# Fitting a nanobody to the Mth938 domain-containing protein

The surface that our nanobody covered on its target, the Mth938 domain-containing protein, was mostly loops, with a little strand and helix alongside. It offered a mix of aromatic, polar and charged side chains, and it took in the very end of the chain. Every structure and binding outcome here came from computation, not from measurement.

Here is the target: MASPKIASLSWGQMKVQGSTLTYKDCKVWPGGSRAWDWRETGTEHSPGVQPADVKEVAEKGVQTLVIGRGMSEALKVPPSTVEYLEKQGIDVRVLQTEQAVKEYNALVAQGVRVGGVFHSTC

And here is the starting nanobody: EVQLVESGGGLVQPGGSLTLSCAASGSSNYYNTWAWYRQAPGKKRELVAGIDMIPNGMYMDSVKGRFTISRDNAKNSVYLQMNSLRAEDTAVYYCAAAGEMNERYTYWGQGTLVTVSS

In silico complex, binder last:
Amino acid sequence: MASPKIASLSWGQMKVQGSTLTYKDCKVWPGGSRAWDWRETGTEHSPGVQPADVKEVAEKGVQTLVIGRGMSEALKVPPSTVEYLEKQGIDVRVLQTEQAVKEYNALVAQGVRVGGVFHSTC
Amino acid sequence: EVQLVESGGGLVQPGGSLTLSCAASGSSNYYNTWAWYRQAPGKKRELVAGIDMIPNGMYMDSVKGRFTISRDNAKNSVYLQMNSLRAEDTAVYYCAAAGEMNERYTYWGQGTLVTVSS
């Protein structure tokens, strides 16, 4: 299945192709999307994104996983999370969220099996 | 039931400073996300600054270095310190807040007028 495009991004609001929901933080993968609820993993801006936050997306068989670390880049992405993904052969892109969405959509347009986790506030 | 009340607007000369305040009142959930928006006459409402649970703020380019957003969780309040004000900053400023208890809610204040004029 193809990766859905991110249809819009603004402060605290994201829309994903094929979803009727508006997300603050979201996970996307080939064929789907859902809310990224930090309460499920206990994630905070520091120490940042945990392997548990990206595991679901990684298990969808993605070639590349894009991490949007916030509009002001305040969400940390520790090396352990990047290493977790790289050990599975996944190419990792960690970017400011506006840039992350652009990169993600470019990869979708190229036919790459791309997934992502995006934080749309700080 | 939740009400956001902005204050601190007024008339100020170019180069001057104002501090806007916004307090949430009523029985309410903890708000994870706050923002200040503004709307000048004949223009669309635009984001000025945003802040979530951390002290770092996010700012539109034209206000970076001049404006500072901050929050006080104990007072359930957000602030916008506006320095080096310019005529182009003239607008009605709106406070917005969102919680994460269920589906997203955005609560809006009634606005406070800032006029930067000779």
């Amino acid at each position: 299945m193809a990766s859905p495009k991110i249809a819009s991004l603004s402060w605290g609001q994201m829309k994903v192709q094929g979803s009727t929901l508006t997300y603050k933080d979201c996970k996307v993968w080939p064929g789907g999307s859902r809310a990224w609820d930090w309460r499920e993993t206990g994630t905070e801006h520091s120490p940042g994104v945990q392997p548990a936050d990206v595991k679901e997306v990684a298990e969808k068989g993605v070639q590349t996983l894009v991490i949007g670390r916030g509009m002001s880049e305040a969400l940390k992405v520790p090396p352990s999370t990047v290493e977790y993904l790289e050990k599975q052969g996944i190419d990792v892109r960690v970017l400011q969220t506006e840039q992350a969405v652009k990169e993600y959509n470019a990869l979708v347009a190229q036919g790459v099996r791309v997934g992502g986790v995006f934080h749309s506030t700080c | 039931e939740v009400q956001l009340v902005e204050s601190g607007g007024g008339l100020v000369q170019p180069g001057g400073s104002l501090t806007l305040s916004c307090a949430a009142s009523g029985s309410s959930n903890y708000y994870n996300t706050w923002a200040w928006y503004r709307q000048a006459p004949g223009k669309k409402r635009e984001l000025v600054a945003g802040i979530d649970m951390i002290p770092n703020g996010m700012y539109m380019d034209s206000v970076k270095g001049r404006f500072t957003i901050s929050r006080d969780n104990a007072k359930n309040s957000v602030y916008l310190q506006m320095n080096s004000l310019r005529a182009e900053d003239t607008a009605v400023y709106y406070c917005a807040a969102a919680g994460e208890m269920n589906e997203r809610y955005t609560y809006w204040g009634q606005g406070t007028l800032v006029t930067v004029s000779s």

Residues are numbered sequentially along each chain, not by an antibody scheme. At the start, the binder's Thr33 in CDR1, Leu47 in the framework and Met58 in CDR2 gathered around the target's Trp11, with Met58 also reaching target Met71. Also in CDR2, Asp52 hydrogen-bonded to the target's His45, Thr121 and Cys122 backbone, while Ile54 leaned on His45 and Cys122. A script made each design by swapping residues in the best one so far, which we will call the baseline.

## 1. G50T

The model's output for G50T was impaired binding. The binder's Gly50, in CDR2, had only grazed the target's Trp11 and Cys122, and with threonine there the nanobody could not be placed reliably. Glycine has no side chain, so its contribution may have been to leave room for the target.

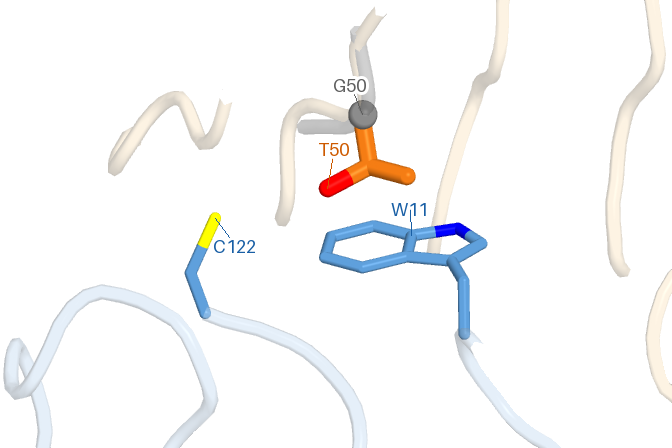
G50T laid onto the earlier design's pose, with the old side chain in gray, the new one in orange and target Trp11 and Cys122 in blue. Each close-up shows one of several predicted models, with close polar atoms joined by dashes; some don't hold up in repeat predictions, and the text doesn't count them.

## 2. I54T

Against the target, I54T made for an essentially unchanged binder in the prediction. In CDR2, isoleucine had rested against the target's His45 and Cys122; threonine kept His45 and met Ala74 instead. A smaller, more polar branched residue seemed acceptable, but the baseline kept isoleucine.

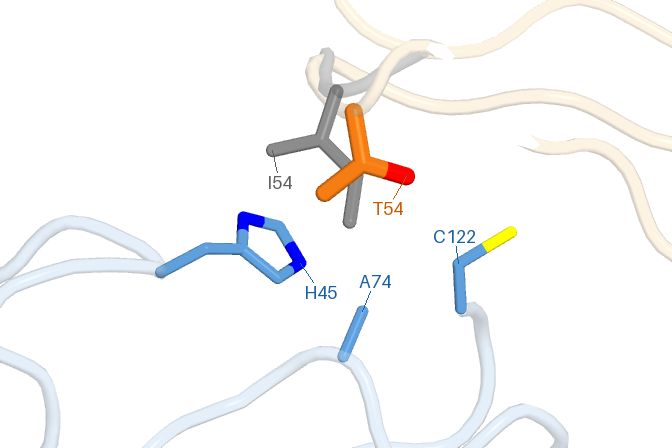
I54T with target His45, Ala74 and Cys122.

## 3. G50F and M58V

The next entry, G50F with M58V, was predicted to be unfavorable for binding. These CDR2 swaps put a large ring where glycine had skirted target Trp11 and Cys122, and shortened the side chain lying against Trp11 and Met71. No dependable pose emerged. Crowding at position 50 would fit the first design, although the two swaps could not be separated.

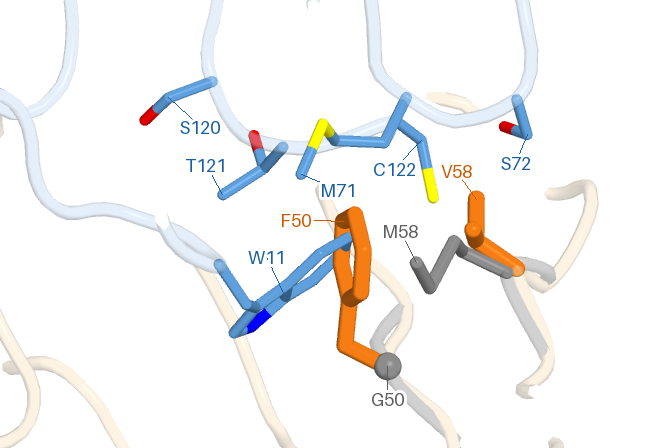
G50F and M58V laid onto the earlier pose, with target residues including Trp11, Met71 and Cys122.

## 4. A98L

The bottom line on A98L was improved predicted binding. Ala98, in the binder's CDR3, had made no lasting contact, whereas leucine reached the target's Gly12 and Lys24. The binder's Thr33 also settled against Lys24. The longer nonpolar side chain probably filled unused space beside the lysine's hydrocarbon stem. This design became the baseline.

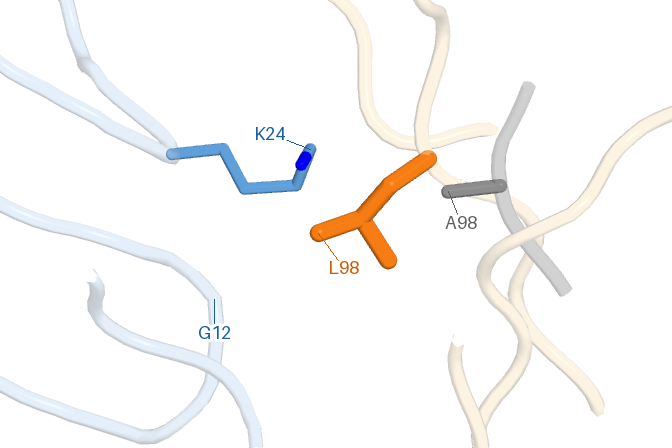
A98L with target Gly12 and Lys24.

## 5. A35H and R104G

Judged against the baseline, A35H with R104G conferred greatly diminished binding in the model. The binder's Ala35, in CDR1, had brushed target Trp11, and its Arg104, in CDR3, had brushed target Thr22. Afterward, the nanobody's placement was uncertain. Histidine may have been too bulky beside the tryptophan, but neither swap was tested alone.

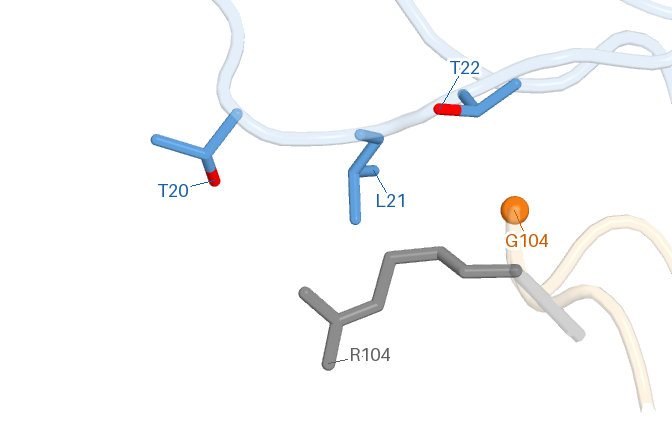
R104G with target Thr20, Leu21 and Thr22.

## 6. G57T

For G57T, the model returned severely impaired binding. Gly57, in CDR2, had no regular contact with the target, yet replacing it left no convincing pose, so contacts did not explain the result. Perhaps the loop needed a backbone shape that glycine adopts more easily than threonine.

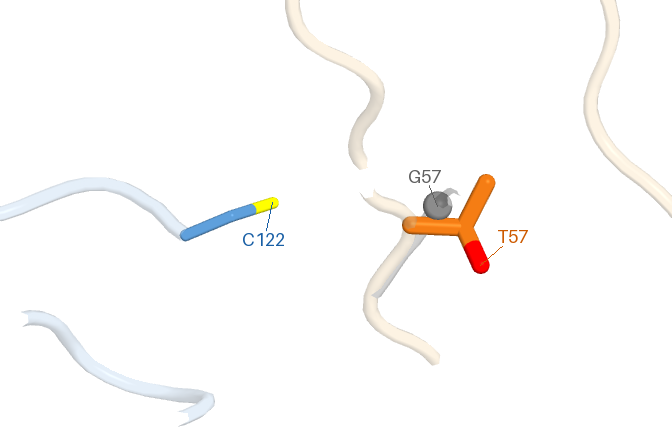
G57T with target Cys122.

## 7. N102H

N102H made for a binder predicted to be about as good as the baseline. Asn102, in CDR3, had sat against the target's Ala35, while histidine only skimmed that residue and target Leu21. The looser contact apparently cost little, and asparagine stayed.

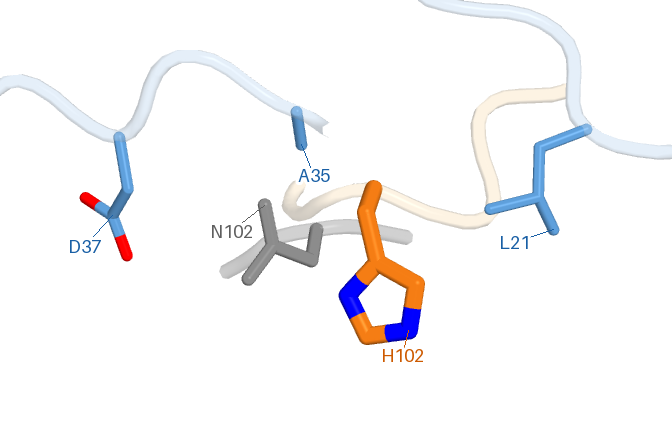
N102H with target Leu21, Ala35 and Asp37.

## 8. T33S and G50P

The computed effect of T33S with G50P was strongly unfavorable for binding. The binder's Thr33 had touched target Trp11 and Lys24, and its Gly50 had lain just within reach of Trp11 and Cys122. The variant had no trustworthy pose. Serine removed a methyl group, while proline added bulk and constrained the backbone; either or both could have been responsible.

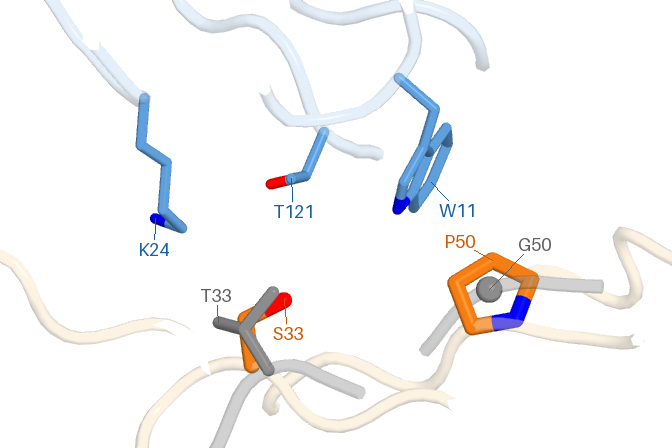
T33S and G50P with target Trp11, Lys24 and Thr121.

## 9. L98I

The bottom line on L98I was that predicted binding was largely unaffected. Leucine in CDR3 had pressed against target Gly12 and Lys24, whereas isoleucine made only glancing contact with Trp11 and Gly12. Similar nonpolar bulk may have been enough despite the different branching. The baseline retained leucine.

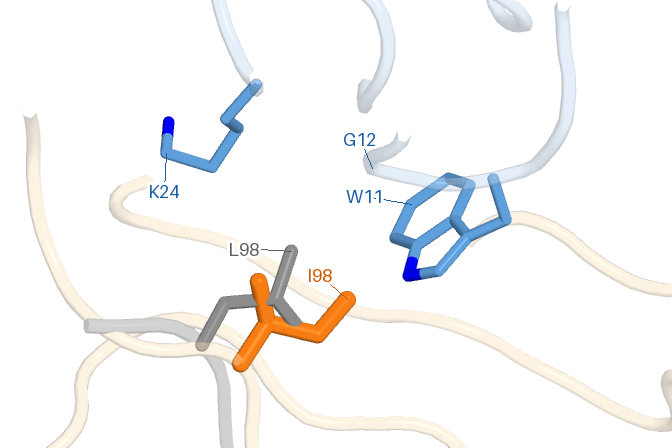
L98I with target Trp11, Gly12 and Lys24.

## 10. W34M

Judged against the baseline, W34M conferred no real change in modelled binding. Both residues at this CDR1 position scarcely reached target Trp11, although the binder's Asp52 lost its packing against target Thr121. Side chain 34 probably faced into the nanobody rather than toward the target. The swap was not kept.

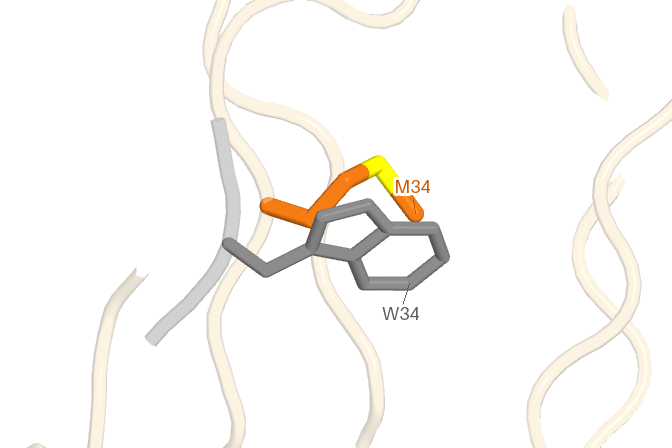
W34M, with no target residue close enough to be drawn.

## 11. D52P

The model's output for D52P was sharply impaired binding. Asp52, in CDR2, had hydrogen-bonded to target His45, Thr121 and the backbone of Cys122, while fitting snugly against the latter two. With proline, no reliable complex was found. Proline's ring cannot make those bonds and also restricts the backbone, so it plausibly removed a polar anchor.

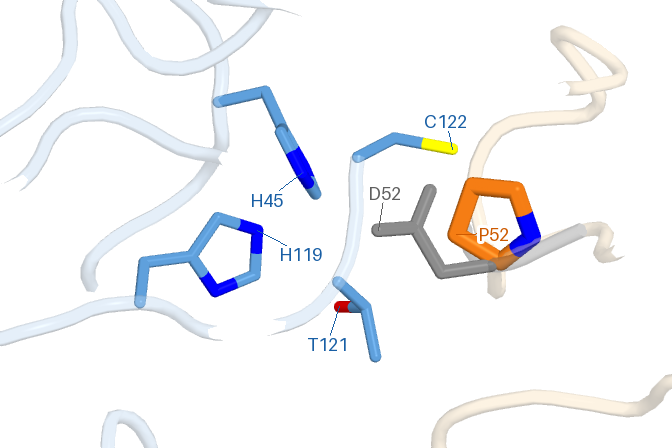
D52P laid onto the earlier pose, with target His45, His119, Thr121 and Cys122.

## 12. N56P

Against the target, N56P made for a worse predicted binder. Asn56, in CDR2, had only a faint contact with target Cys122, too little to explain why the variant had no settled pose. As with its neighbor Gly57, the cause may have lain in the shape of the loop.

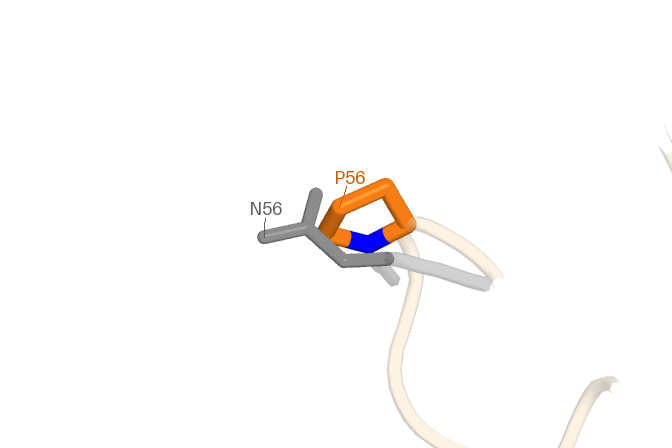
N56P, with no target residue near enough to appear.

## 13. L98R

The entry L98R came out as unfavorable for computed binding. Arginine in CDR3 kept leucine's contact with target Lys24 and hydrogen-bonded to the backbone of Gly12, but the binder's Thr33 lost touch with Lys24. Notice that a new hydrogen bond was not enough: placing a positive charge beside a lysine may have cost more than the bond returned. Leucine stayed.

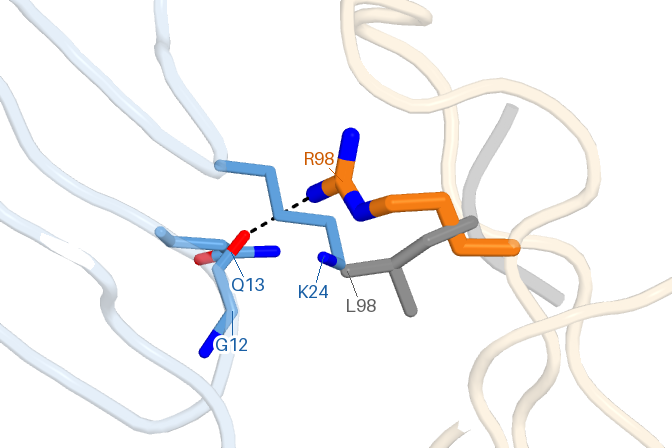
L98R with target Gly12, Gln13 and Lys24.

## 14. T33D

For T33D, the bottom line was better predicted binding. Threonine in CDR1 had lain against target Trp11 and Lys24; aspartate instead formed a salt bridge with Lys24, and that charge pairing likely drove the gain.

CDR3 adjusted too. Its Leu98 traded target Lys24 for Gln13, and its Met101 and Asn102 made backbone-to-backbone hydrogen bonds with target Lys24 and Thr22, respectively. The baseline now carried both A98L and T33D.

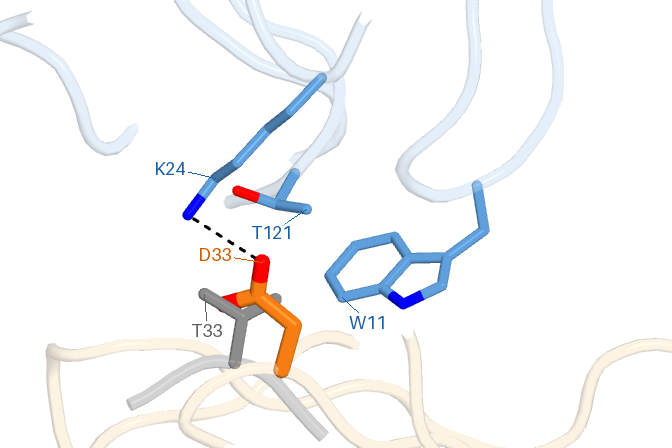
T33D with target Trp11, Lys24 and Thr121.

## 15. M58V and R104G

Judged against that baseline, M58V with R104G conferred diminished predicted binding. In CDR2, valine kept methionine's contacts with target Trp11, Met71 and Ser72. The binder's Arg104 had by now stretched along target Thr22, Tyr23 and Lys24, with hydrogen bonds to Gly12, Gln13 and Thr22. Glycine preserved only the backbone bond to Thr22.

Elsewhere, the backbone bonds from binder Met101 and Asn102 disappeared, as did Leu98's contact with target Gln13. Binder Ile54 picked up target Ala74, and Asn102 hydrogen-bonded to target Asp37. A less complete fit from valine or a loosened CDR3 could explain the decline, and the design was set aside.

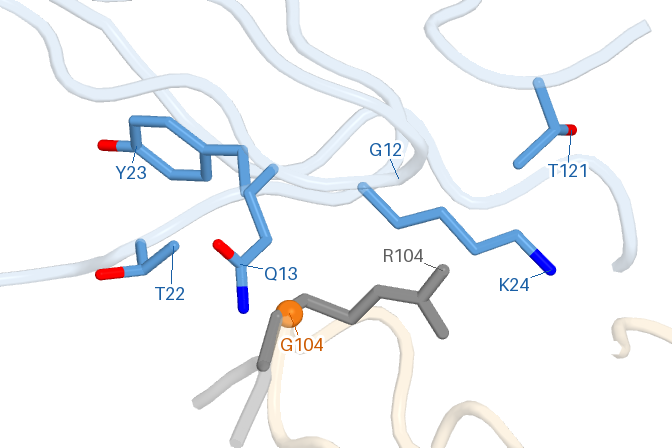
R104G with target residues including Gly12, Gln13, Thr22, Tyr23 and Lys24.

## 16. R104G and T106L

The model's output for R104G with T106L was improved binding. Gly104 kept backbone hydrogen bonds to target Gln13 and Thr22 while shedding arginine's positive charge near Lys24. Further along CDR3, Leu106 lay against Gln13 where threonine had hydrogen-bonded to it.

The binder's Met58, Leu98 and Asn102 gained packing against target Cys122, Lys24 and Asp37, respectively. Meanwhile its Ile54 left Cys122, Leu98 left Gln13, and Met101 lost its backbone bond to Lys24. Relief of charge repulsion and the new leucine contact may both have helped, but R104G had also appeared in two poorer designs, so the credit belonged to the pair. Both swaps joined the baseline.

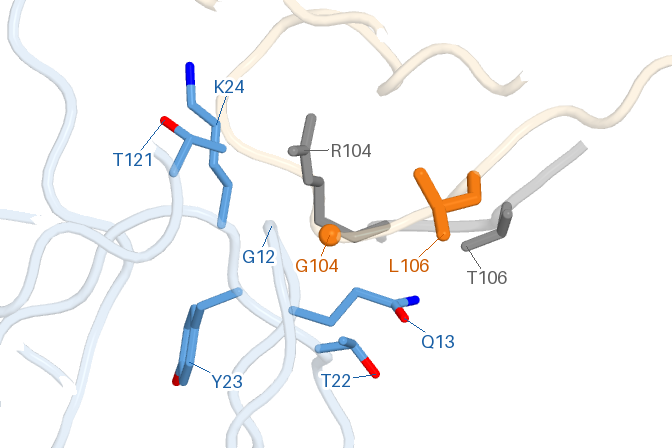
R104G and T106L with target residues including Gln13, Thr22 and Lys24.

## 17. A35I and G50L

Against the target, A35I with G50L made for a much worse binder in the prediction. The binder's Ala35 had by then nestled against target Trp11, with Gly50 lightly touching Trp11 and Cys122. Enlarging both left no credible pose, again suggesting that the tryptophan needed room. Neither swap was kept.

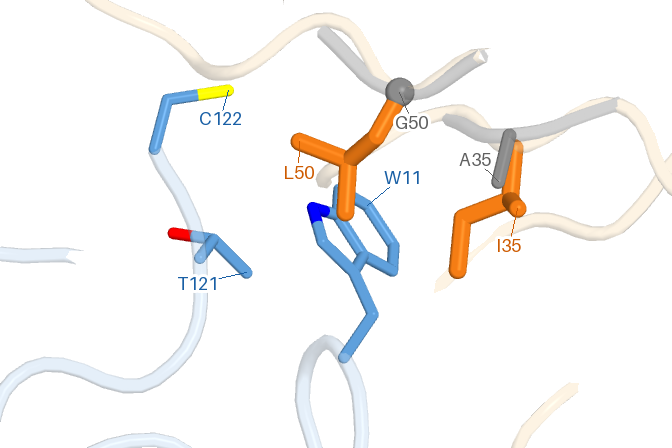
A35I and G50L laid onto the earlier pose, with target Trp11, Thr121 and Cys122.

## What the target wanted

The best design overall was the sixteenth, carrying T33D, A98L, R104G and T106L. It was predicted to bind far better than the start, with a confidently modelled interface.

Here is its sequence: EVQLVESGGGLVQPGGSLTLSCAASGSSNYYNDWAWYRQAPGKKRELVAGIDMIPNGMYMDSVKGRFTISRDNAKNSVYLQMNSLRAEDTAVYYCAALGEMNEGYLYWGQGTLVTVSS

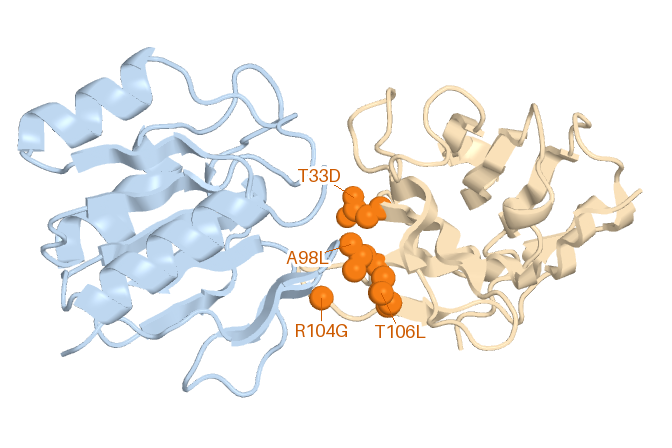
The whole final complex, with the target in pale blue, the binder in pale orange and the side chains that differ from the start as orange spheres.

Around the target's Trp11, the predictions favored nonpolar contact from binder Ala35, Leu47, Met58 and Leu98, with glycine left at 50. Near the target's chain end, they favored keeping binder Asp52, which finished hydrogen-bonded to His45, His119, Thr121 and the Cys122 backbone. Either isoleucine or threonine served at binder position 54.

Opposite the target's Lys24, they favored a negative charge at binder position 33 and a medium-sized nonpolar side chain, leucine or isoleucine, at 98. In CDR3, they favored Gly104 together with Leu106, the loop's backbone bonding to target Gln13, Thr22 and Lys24 while the leucine covered Gln13.

They disfavored arginine at binder position 98, proline at 52 or 56, and threonine at 57. Every design that enlarged binder position 35 or 50 also fared worse, although only G50T tested that alone. In these predictions, the better binder left room for the tryptophan, kept its CDR2 anchor and met the lysine with an opposite charge.